# Nanobody variants against a bacterial STAS domain-containing protein

The target is a STAS domain-containing protein from bacteria.

Target sequence: MPVTSTVSANGKDITIKITGRFDFAVQNEFRDCYHGIDPDDGASFTIDMNKASYMDSSALGMLLMMREHLGGNSANITISNSSADISNILTVANFQSLFKIA

Starting nanobody, numbered sequentially along the chain: QVQLQESGGGLVQPGSSLRLSCAASGFTFDEYNMHWVRQAPGKGPEWVSIILASGSAKNYATSVKGRFSISRDNPSKTLYLQMNSLRPEDSAVYYCARARRGGVSDPDDVDYDYRGQGTQVTVSS

Structure prediction before any mutation:
Amino acid sequence: MPVTSTVSANGKDITIKITGRFDFAVQNEFRDCYHGIDPDDGASFTIDMNKASYMDSSALGMLLMMREHLGGNSANITISNSSADISNILTVANFQSLFKIA
Amino acid sequence: QVQLQESGGGLVQPGSSLRLSCAASGFTFDEYNMHWVRQAPGKGPEWVSIILASGSAKNYATSVKGRFSISRDNPSKTLYLQMNSLRPEDSAVYYCARARRGGVSDPDDVDYDYRGQGTQVTVSS
Repeated sequence: MPVTSTVSANGKDITIKITGRFDFAVQNEFRDCYHGIDPDDGASFTIDMNKASYMDSSALGMLLMMREHLGGNSANITISNSSADISNILTVANFQSLFKIA
Repeated sequence: QVQLQESGGGLVQPGSSLRLSCAASGFTFDEYNMHWVRQAPGKGPEWVSIILASGSAKNYATSVKGRFSISRDNPSKTLYLQMNSLRPEDSAVYYCARARRGGVSDPDDVDYDYRGQGTQVTVSS
């Protein structure tokens, strides 16, 4: 399963796990993990890239759409466990200014 | 006017399955995360499971993980709990409960504002 999610017991801490390619092919699966969440509920999101092998510019766009849906500057999104290649893509795009990178 | 009505309980043997339903009315069901909680005689309430408003993510108490499955059908405003491999320790009144919206809390702090009257599940040899 290329995109899956888990949630804490109180419903406020959500982890989205990417396995394999993070590109346009998983757009709907990725959106479904967050689009039903009210930005005012104060939920935090972690995008776990531990098993992600590839990321491209479409995935950068998908991350930006997620951030905007969840409140822009008030969104609480952490990207974690990126490979060196993916981390470089995020850094070149200056995503550390928009997301927490762990 | 919030109403939650559980059904589907019964007396069954160990190893059996049951499917609980919770019919919701009086609120916008698809905007609320939902819980199942249970209470055995003489014990405090025990959290069983949560499902997000959209159904996108779920979680379970360790005691039921792998055996129980929560789901929801937002068009029919119905919450479900599929209970497989039932054990005597699963015997309890089962309640569906509406998660409180908003606020910041401890991730382990289960907080809800309404629950139904419950449905009895009894697992006995």

All structures and effects on binding described here are predicted by computation, and none is measured experimentally.

## A57R

The first candidate, A57R in CDR2, underperforms the starting design in silico. Binder A57 lies against target strand residues S5, T6 and V7, whereas the arginine variant cannot be placed reliably on the target. A site that suits a methyl group probably lacks room for a long, charged side chain. The starting design remains the baseline.

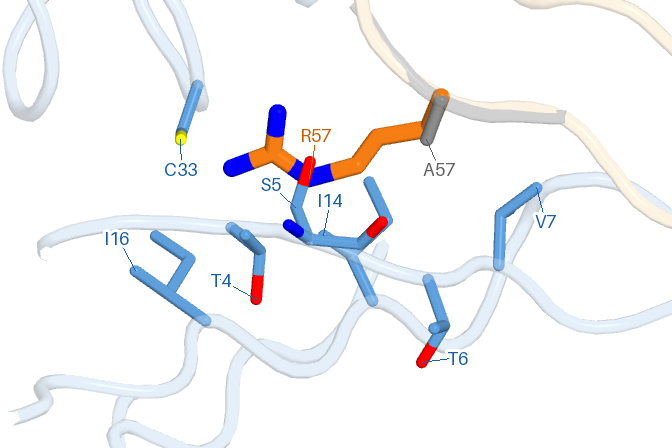
A57R overlaid on the earlier pose near target S5, T6 and V7, with the old side chain gray, the new one orange and target residues blue. Here and below, any dashes link polar atoms that lie close in one sampled model; only those that persist from model to model count as bonds in the text.

## G103A

Predicted affinity is higher with G103A in CDR3, and this candidate becomes the baseline. The glycine only grazes target K12 and D41, and the alanine has similarly light contact with target D40, D41 and G42. Next door, however, the backbone of binder G102 gains a hydrogen bond to target K12. Alanine may help by restricting the loop to a shape that allows this bond.

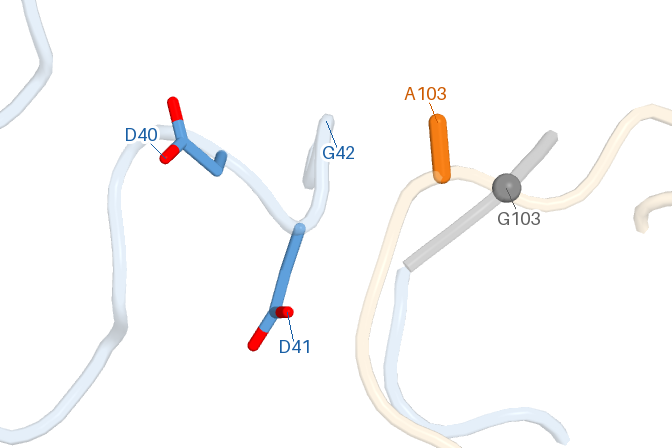
G103A with target D40, D41 and G42.

## D109R

D109R in CDR3 is expected to hurt binding severely and is not kept. The aspartate merely brushes target N10, yet with arginine the model finds no dependable binding arrangement. So faint a contact does not explain the loss, although added bulk or positive charge might disturb the loop.

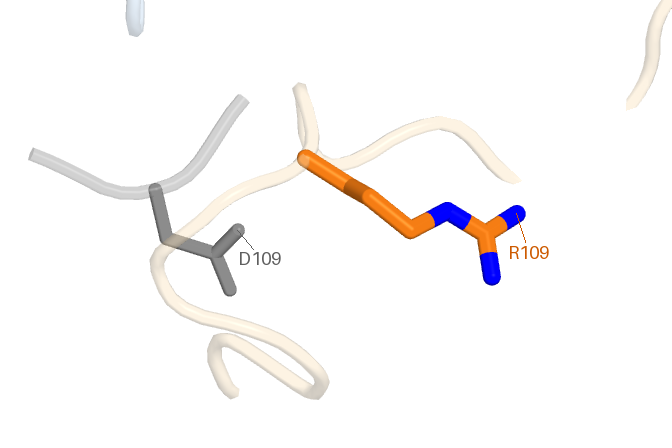
D109R overlaid on the earlier pose, with no target residue near enough to draw.

## P107S

With P107S, predicted affinity is far lower, so proline stays. In the baseline, the backbone of this CDR3 residue hydrogen-bonds to target N10; the serine variant yields no reliable complex. Serine could in principle make a backbone bond too, which suggests that the proline ring matters for holding the loop in position.

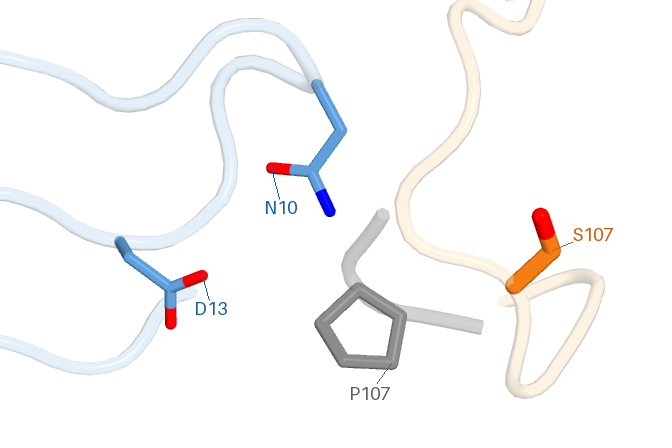
P107S superposed on the earlier pose beside target N10 and D13.

## E31K

The CDR1 change E31K outperforms the baseline in silico and is carried forward. Neither glutamate nor lysine makes a persistent target contact in this comparison, so direct contacts do not account for the gain. Longer-range electrostatics may contribute, since a positive charge should suit a surface bearing target D38, D40 and D41 better than a negative one.

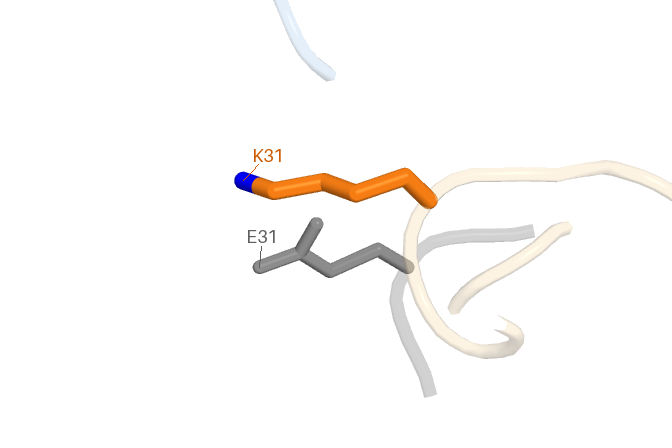
E31K, with no target residue close enough to be shown.

## S54N/V104R

Predicted affinity is much higher for S54N/V104R, and both changes enter the baseline. In CDR2, binder S54 simply rests against target G36. The longer asparagine uses its amide to hydrogen-bond with the backbone of target D32 and H35, and it lies against target G36 and I37. Nearby, binder S56 gains packing and a hydrogen bond at target C33.

In CDR3, valine and arginine at position 104 both lean on target K12. The new bonds suggest a role for the asparagine, but the changes arrive together and neither can be credited alone.

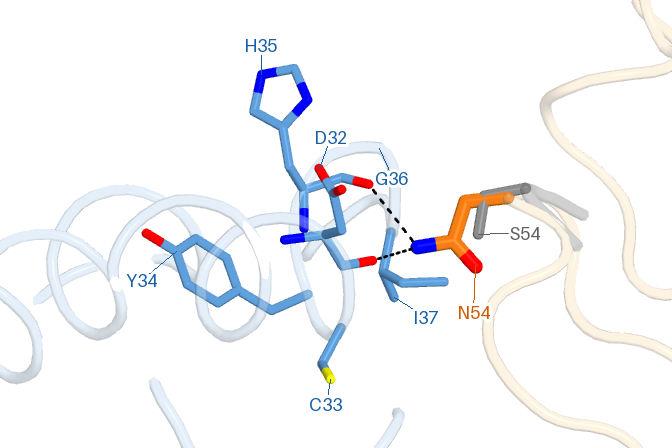
S54N beside the target stretch from D32 to I37.

## N54R/G102S

The pair N54R/G102S underperforms by a wide margin in silico and is dropped. Binder R54 still meets target G36 but lacks the asparagine's hydrogen bonds. Binder G102 bonds through its backbone to target K12 and the backbone of target D41, whereas serine only skims K12.

Other baseline contacts also disappear: the salt bridge that binder K31 by now makes with target D38, the packing of binder L52 on target I37, and the bond from binder S56 to target C33. Either change could be responsible.

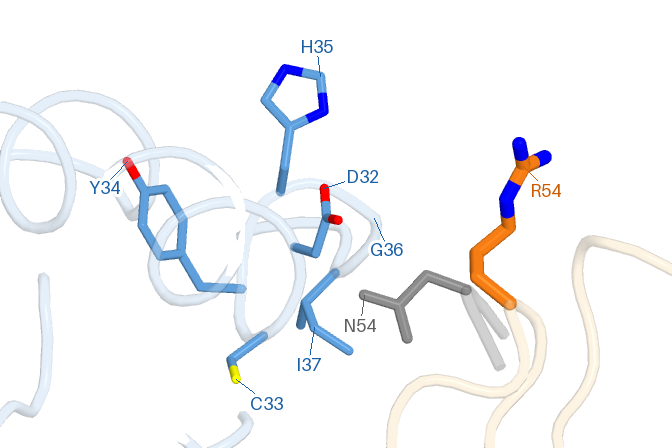
N54R with target residues D32 through I37.

## S56K

S56K in CDR2 leaves predicted affinity about the same, and the baseline keeps serine. The serine's backbone bonds to target S5, while its hydroxyl bonds to the backbone of target C33. Lysine instead lies against target D32, and binder A57 loses contact with target S5 and T6. Bringing a positive charge near the aspartate may offset these losses, though no salt bridge is modelled.

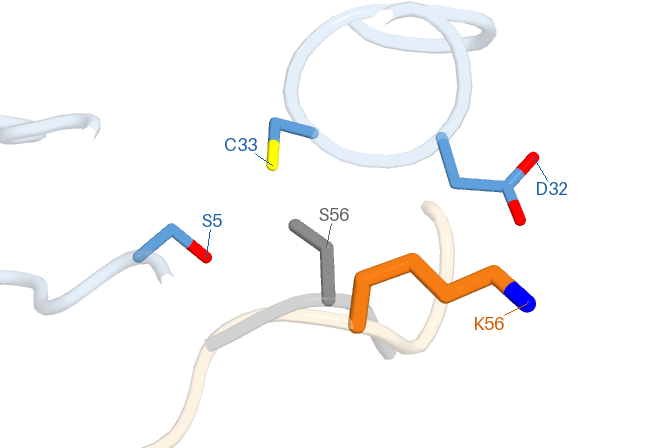
S56K with target S5, D32 and C33.

## G102R

A large drop in predicted affinity follows G102R, which is set aside. Arginine forms a salt bridge with target D40 and bonds to its backbone, but the glycine's backbone bonds to target K12 and D41 vanish. Binder R100 also loses its bond to target K12, and binder K31 its bridge to target D38. A new charge pair seems poor compensation for the close backbone fit that glycine permits.

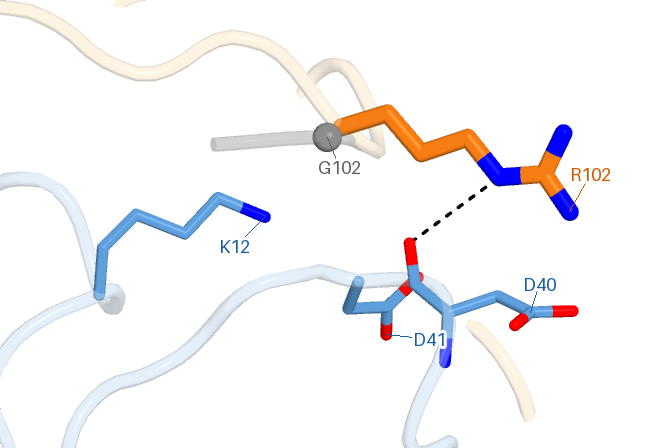
G102R with target K12, D40 and D41.

## S56L

S56L is expected to hurt binding and is not adopted. Like lysine, leucine rests on target D32 and gives up the serine's hydrogen bonds. Binder A57 loses contact with target S5 and T6, and binder R101 loses its salt bridge to target D41, although binder A103 gains packing on target G42. Unlike lysine, leucine offers the aspartate no complementary charge, which may explain the difference.

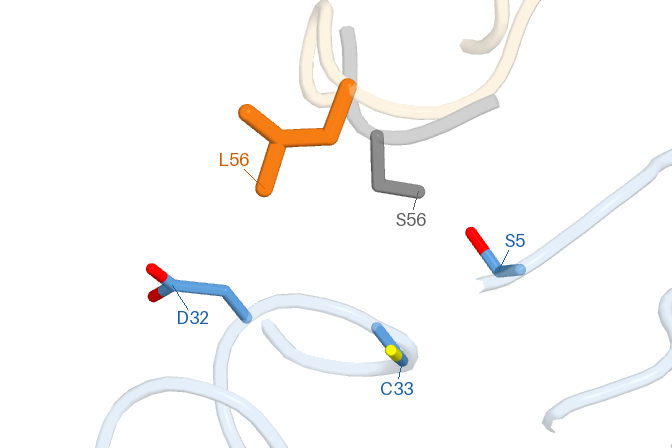
S56L beside target S5, D32 and C33.

## S56T

The S56T candidate underperforms in silico, leaving the baseline unchanged. Threonine retains a hydroxyl, yet only glancing contacts with target S5, D32 and C33 replace the serine's hydrogen bonds. Its branching methyl group probably prevents the residue from settling between the target's strand and helix as serine does.

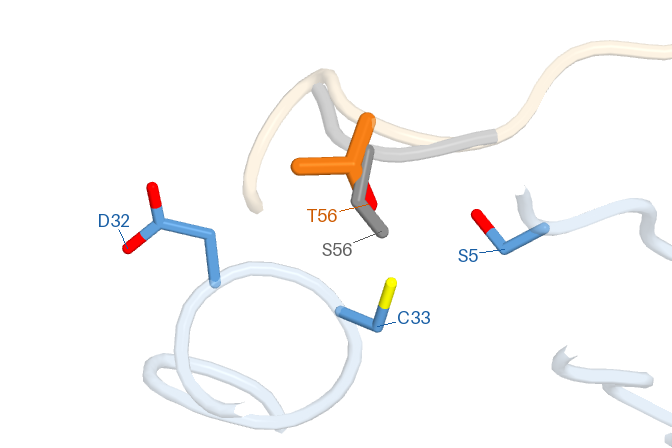
S56T near target S5, D32 and C33.

## R101Q/R104S

Predicted affinity is far lower for R101Q/R104S, so both CDR3 arginines stay. Binder R101 forms salt bridges with target D38 and D41, and binder R104 lies along target K12. With both replaced, no trustworthy complex emerges. Removing positive charge near an acidic patch is a plausible cause, but the share of each change is unresolved.

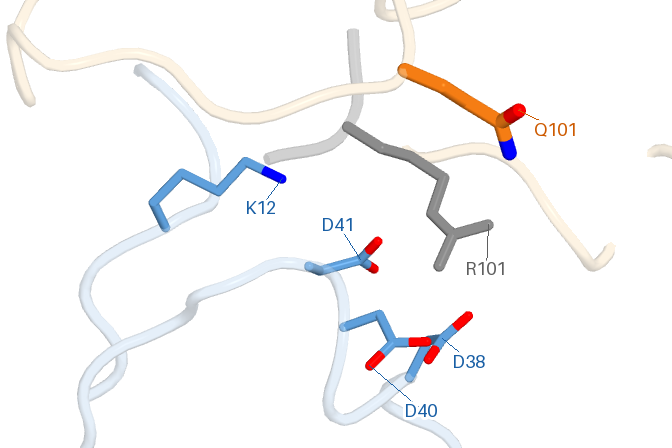
R101Q with target K12, D38, D40 and D41.

## N59Y

In silico, the CDR2 change N59Y underperforms heavily and is discarded. The asparagine sits against target V7 and hydrogen-bonds to its backbone, whereas the tyrosine variant has no well-defined placement. The aromatic ring is probably too large here, and its hydroxyl would lie too far out to replace the amide.

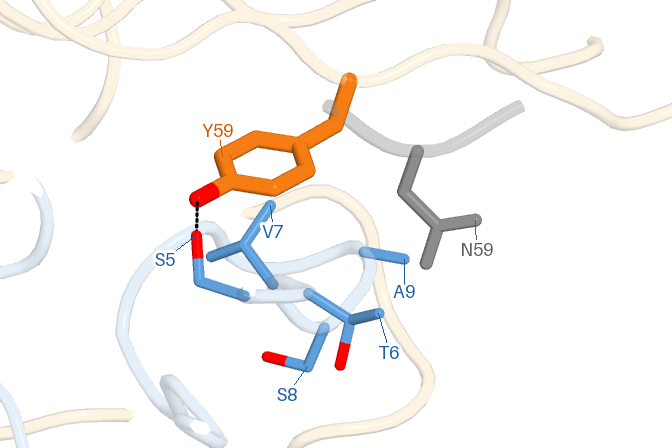
N59Y beside target residues S5 through A9.

## K58T/D109Q

K58T/D109Q performs about as well as the baseline in silico and is not carried forward. Before and after, binder position 58 lightly touches target V7 and position 109 lightly touches target N10. Binder V110 loses its packing on target A9 at no evident net cost. Unless the changes offset each other, the negative charge at 109 is dispensable, and the D109R result more likely reflects arginine itself.

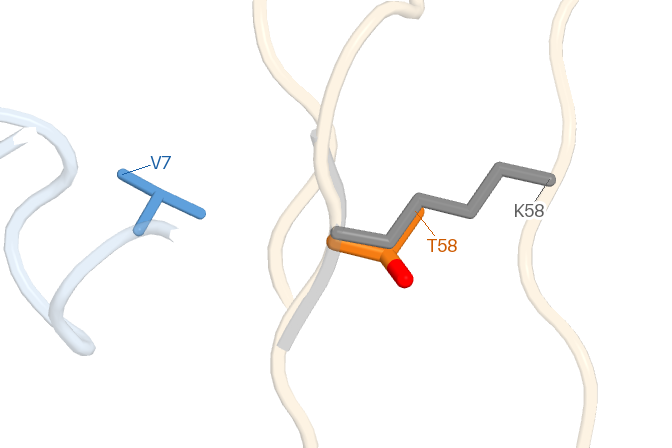
K58T next to target V7.

## N54Y

N54Y is expected to hurt binding greatly, and asparagine is retained. Tyrosine keeps contact with target G36 but loses target I37 and the bonds to the backbone of target D32 and H35. As with N54R/G102S, binder K31, L52 and S56 also lose contacts, and an added bond from the backbone of binder G102 to target D41 does not compensate. This single change supports the inference that a compact amide suits the exposed target backbone here.

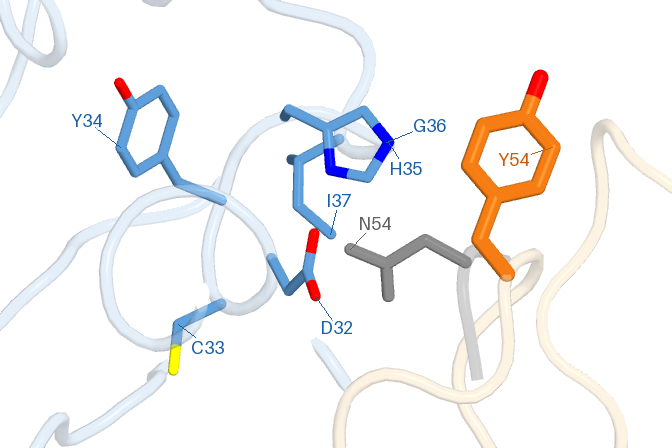
N54Y alongside target residues D32 through I37.

## L52M

With L52M in CDR2, predicted affinity is much lower, so the baseline stands. Leucine nestles among target V7, G11, I14 and I37, and methionine reaches all but G11. Binder R101 gains packing on target D41, but binder K31, N54 and S56 lose interactions with target D38, G36 and C33, respectively. Both side chains are hydrophobic, so leucine's branched shape probably matters for seating the surrounding loop.

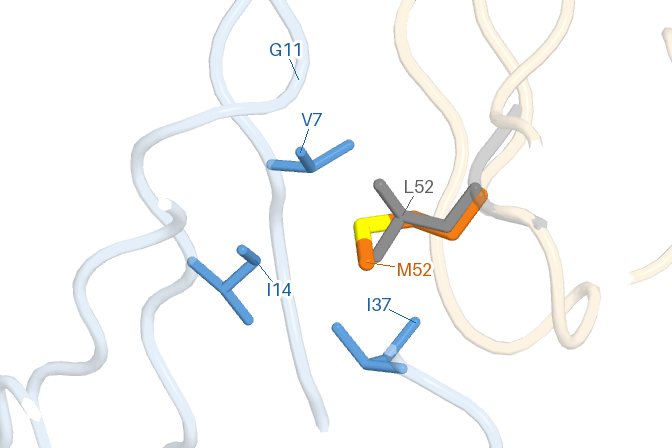
L52M among target V7, G11, I14 and I37.

## A57V/V110T

The candidate A57V/V110T falls far below the baseline in silico and is not kept. Binder A57 normally fits against target S5, T6 and V7, and binder V110 against target A9, but this variant cannot be positioned with confidence. Valine may crowd the strand, as proposed for A57R, while threonine makes a nonpolar contact more polar. The two effects cannot be separated.

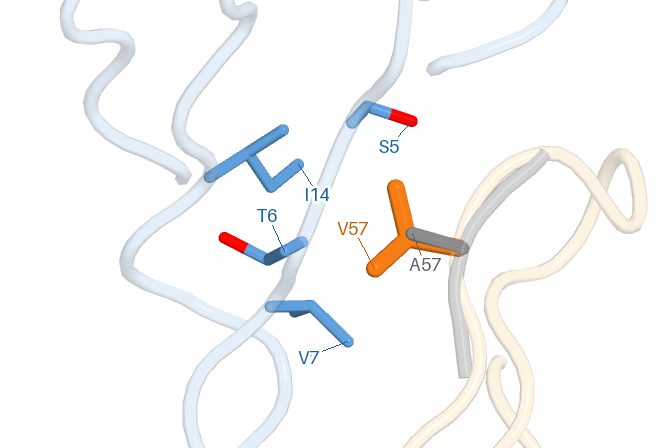
A57V overlaid on the earlier pose with target S5, T6, V7 and I14.

## R101L

R101L sharply lowers predicted affinity, and arginine remains. Leucine cannot form the salt bridges to target D38 and D41, and it only grazes target K12 and D41. Binder G102 loses its backbone pairing with target D41, and in CDR2, N54 loses packing on target G36 and S56 its bond to target C33. The arginine's charge pairing thus appears to steady the interface beyond its own loop.

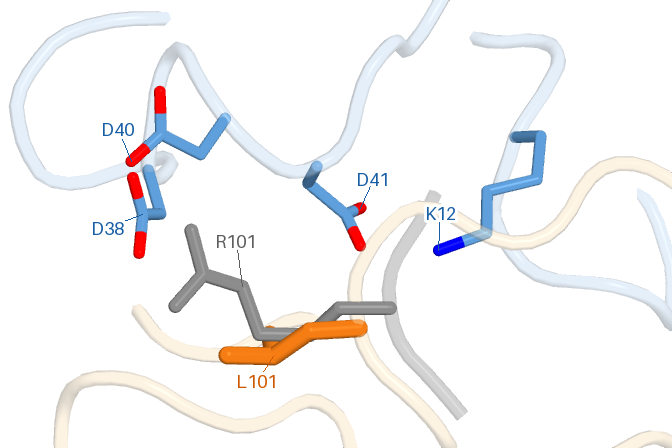
R101L near target K12, D38, D40 and D41.

## E31K/S54N/G103A/V104R

The best design in the series carries E31K/S54N/G103A/V104R. It far outperforms the starting nanobody in silico, and its interface is modelled with confidence.

Final sequence: QVQLQESGGGLVQPGSSLRLSCAASGFTFDKYNMHWVRQAPGKGPEWVSIILANGSAKNYATSVKGRFSISRDNPSKTLYLQMNSLRPEDSAVYYCARARRGARSDPDDVDYDYRGQGTQVTVSS

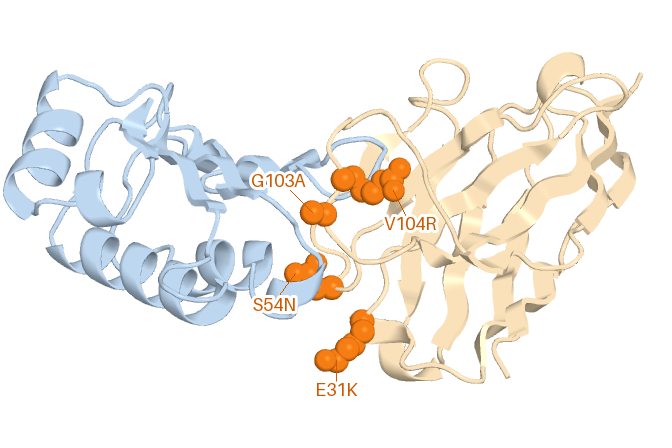
The whole final complex, with the target pale blue, the binder pale orange and side chains that differ from the start as orange spheres.

The predictions favor a binder whose CDR2 fits closely against the target's strand, helix and adjoining loop. This calls for a branched hydrophobic leucine at binder position 52, compact asparagines at 54 and 59 that bond to target backbone, and a small alanine at 57. Serine suits position 56, where lysine is tolerated but leucine and threonine are disfavored. Binder W47, I50 and V110 add nonpolar packing around target A9.

In CDR3, the predictions favor positive charge and a preserved backbone shape. Binder R101 pairs with target D38 and D41, joined at D38 by K31 from CDR1. Glycine at binder position 102 and proline at 107 support backbone bonds to target A9, N10, K12 and D41. Alanine is preferred to glycine at 103, while R104 is supported only in combination with another change.

The changes expected to hurt are those that put large side chains at binder positions 54, 57, 59 or 102, remove the charge at 101, replace P107 with serine or introduce arginine at 109. Even chemically conservative changes such as L52M and S56T are disfavored, suggesting that this surface selects for side-chain shape as well as chemical class.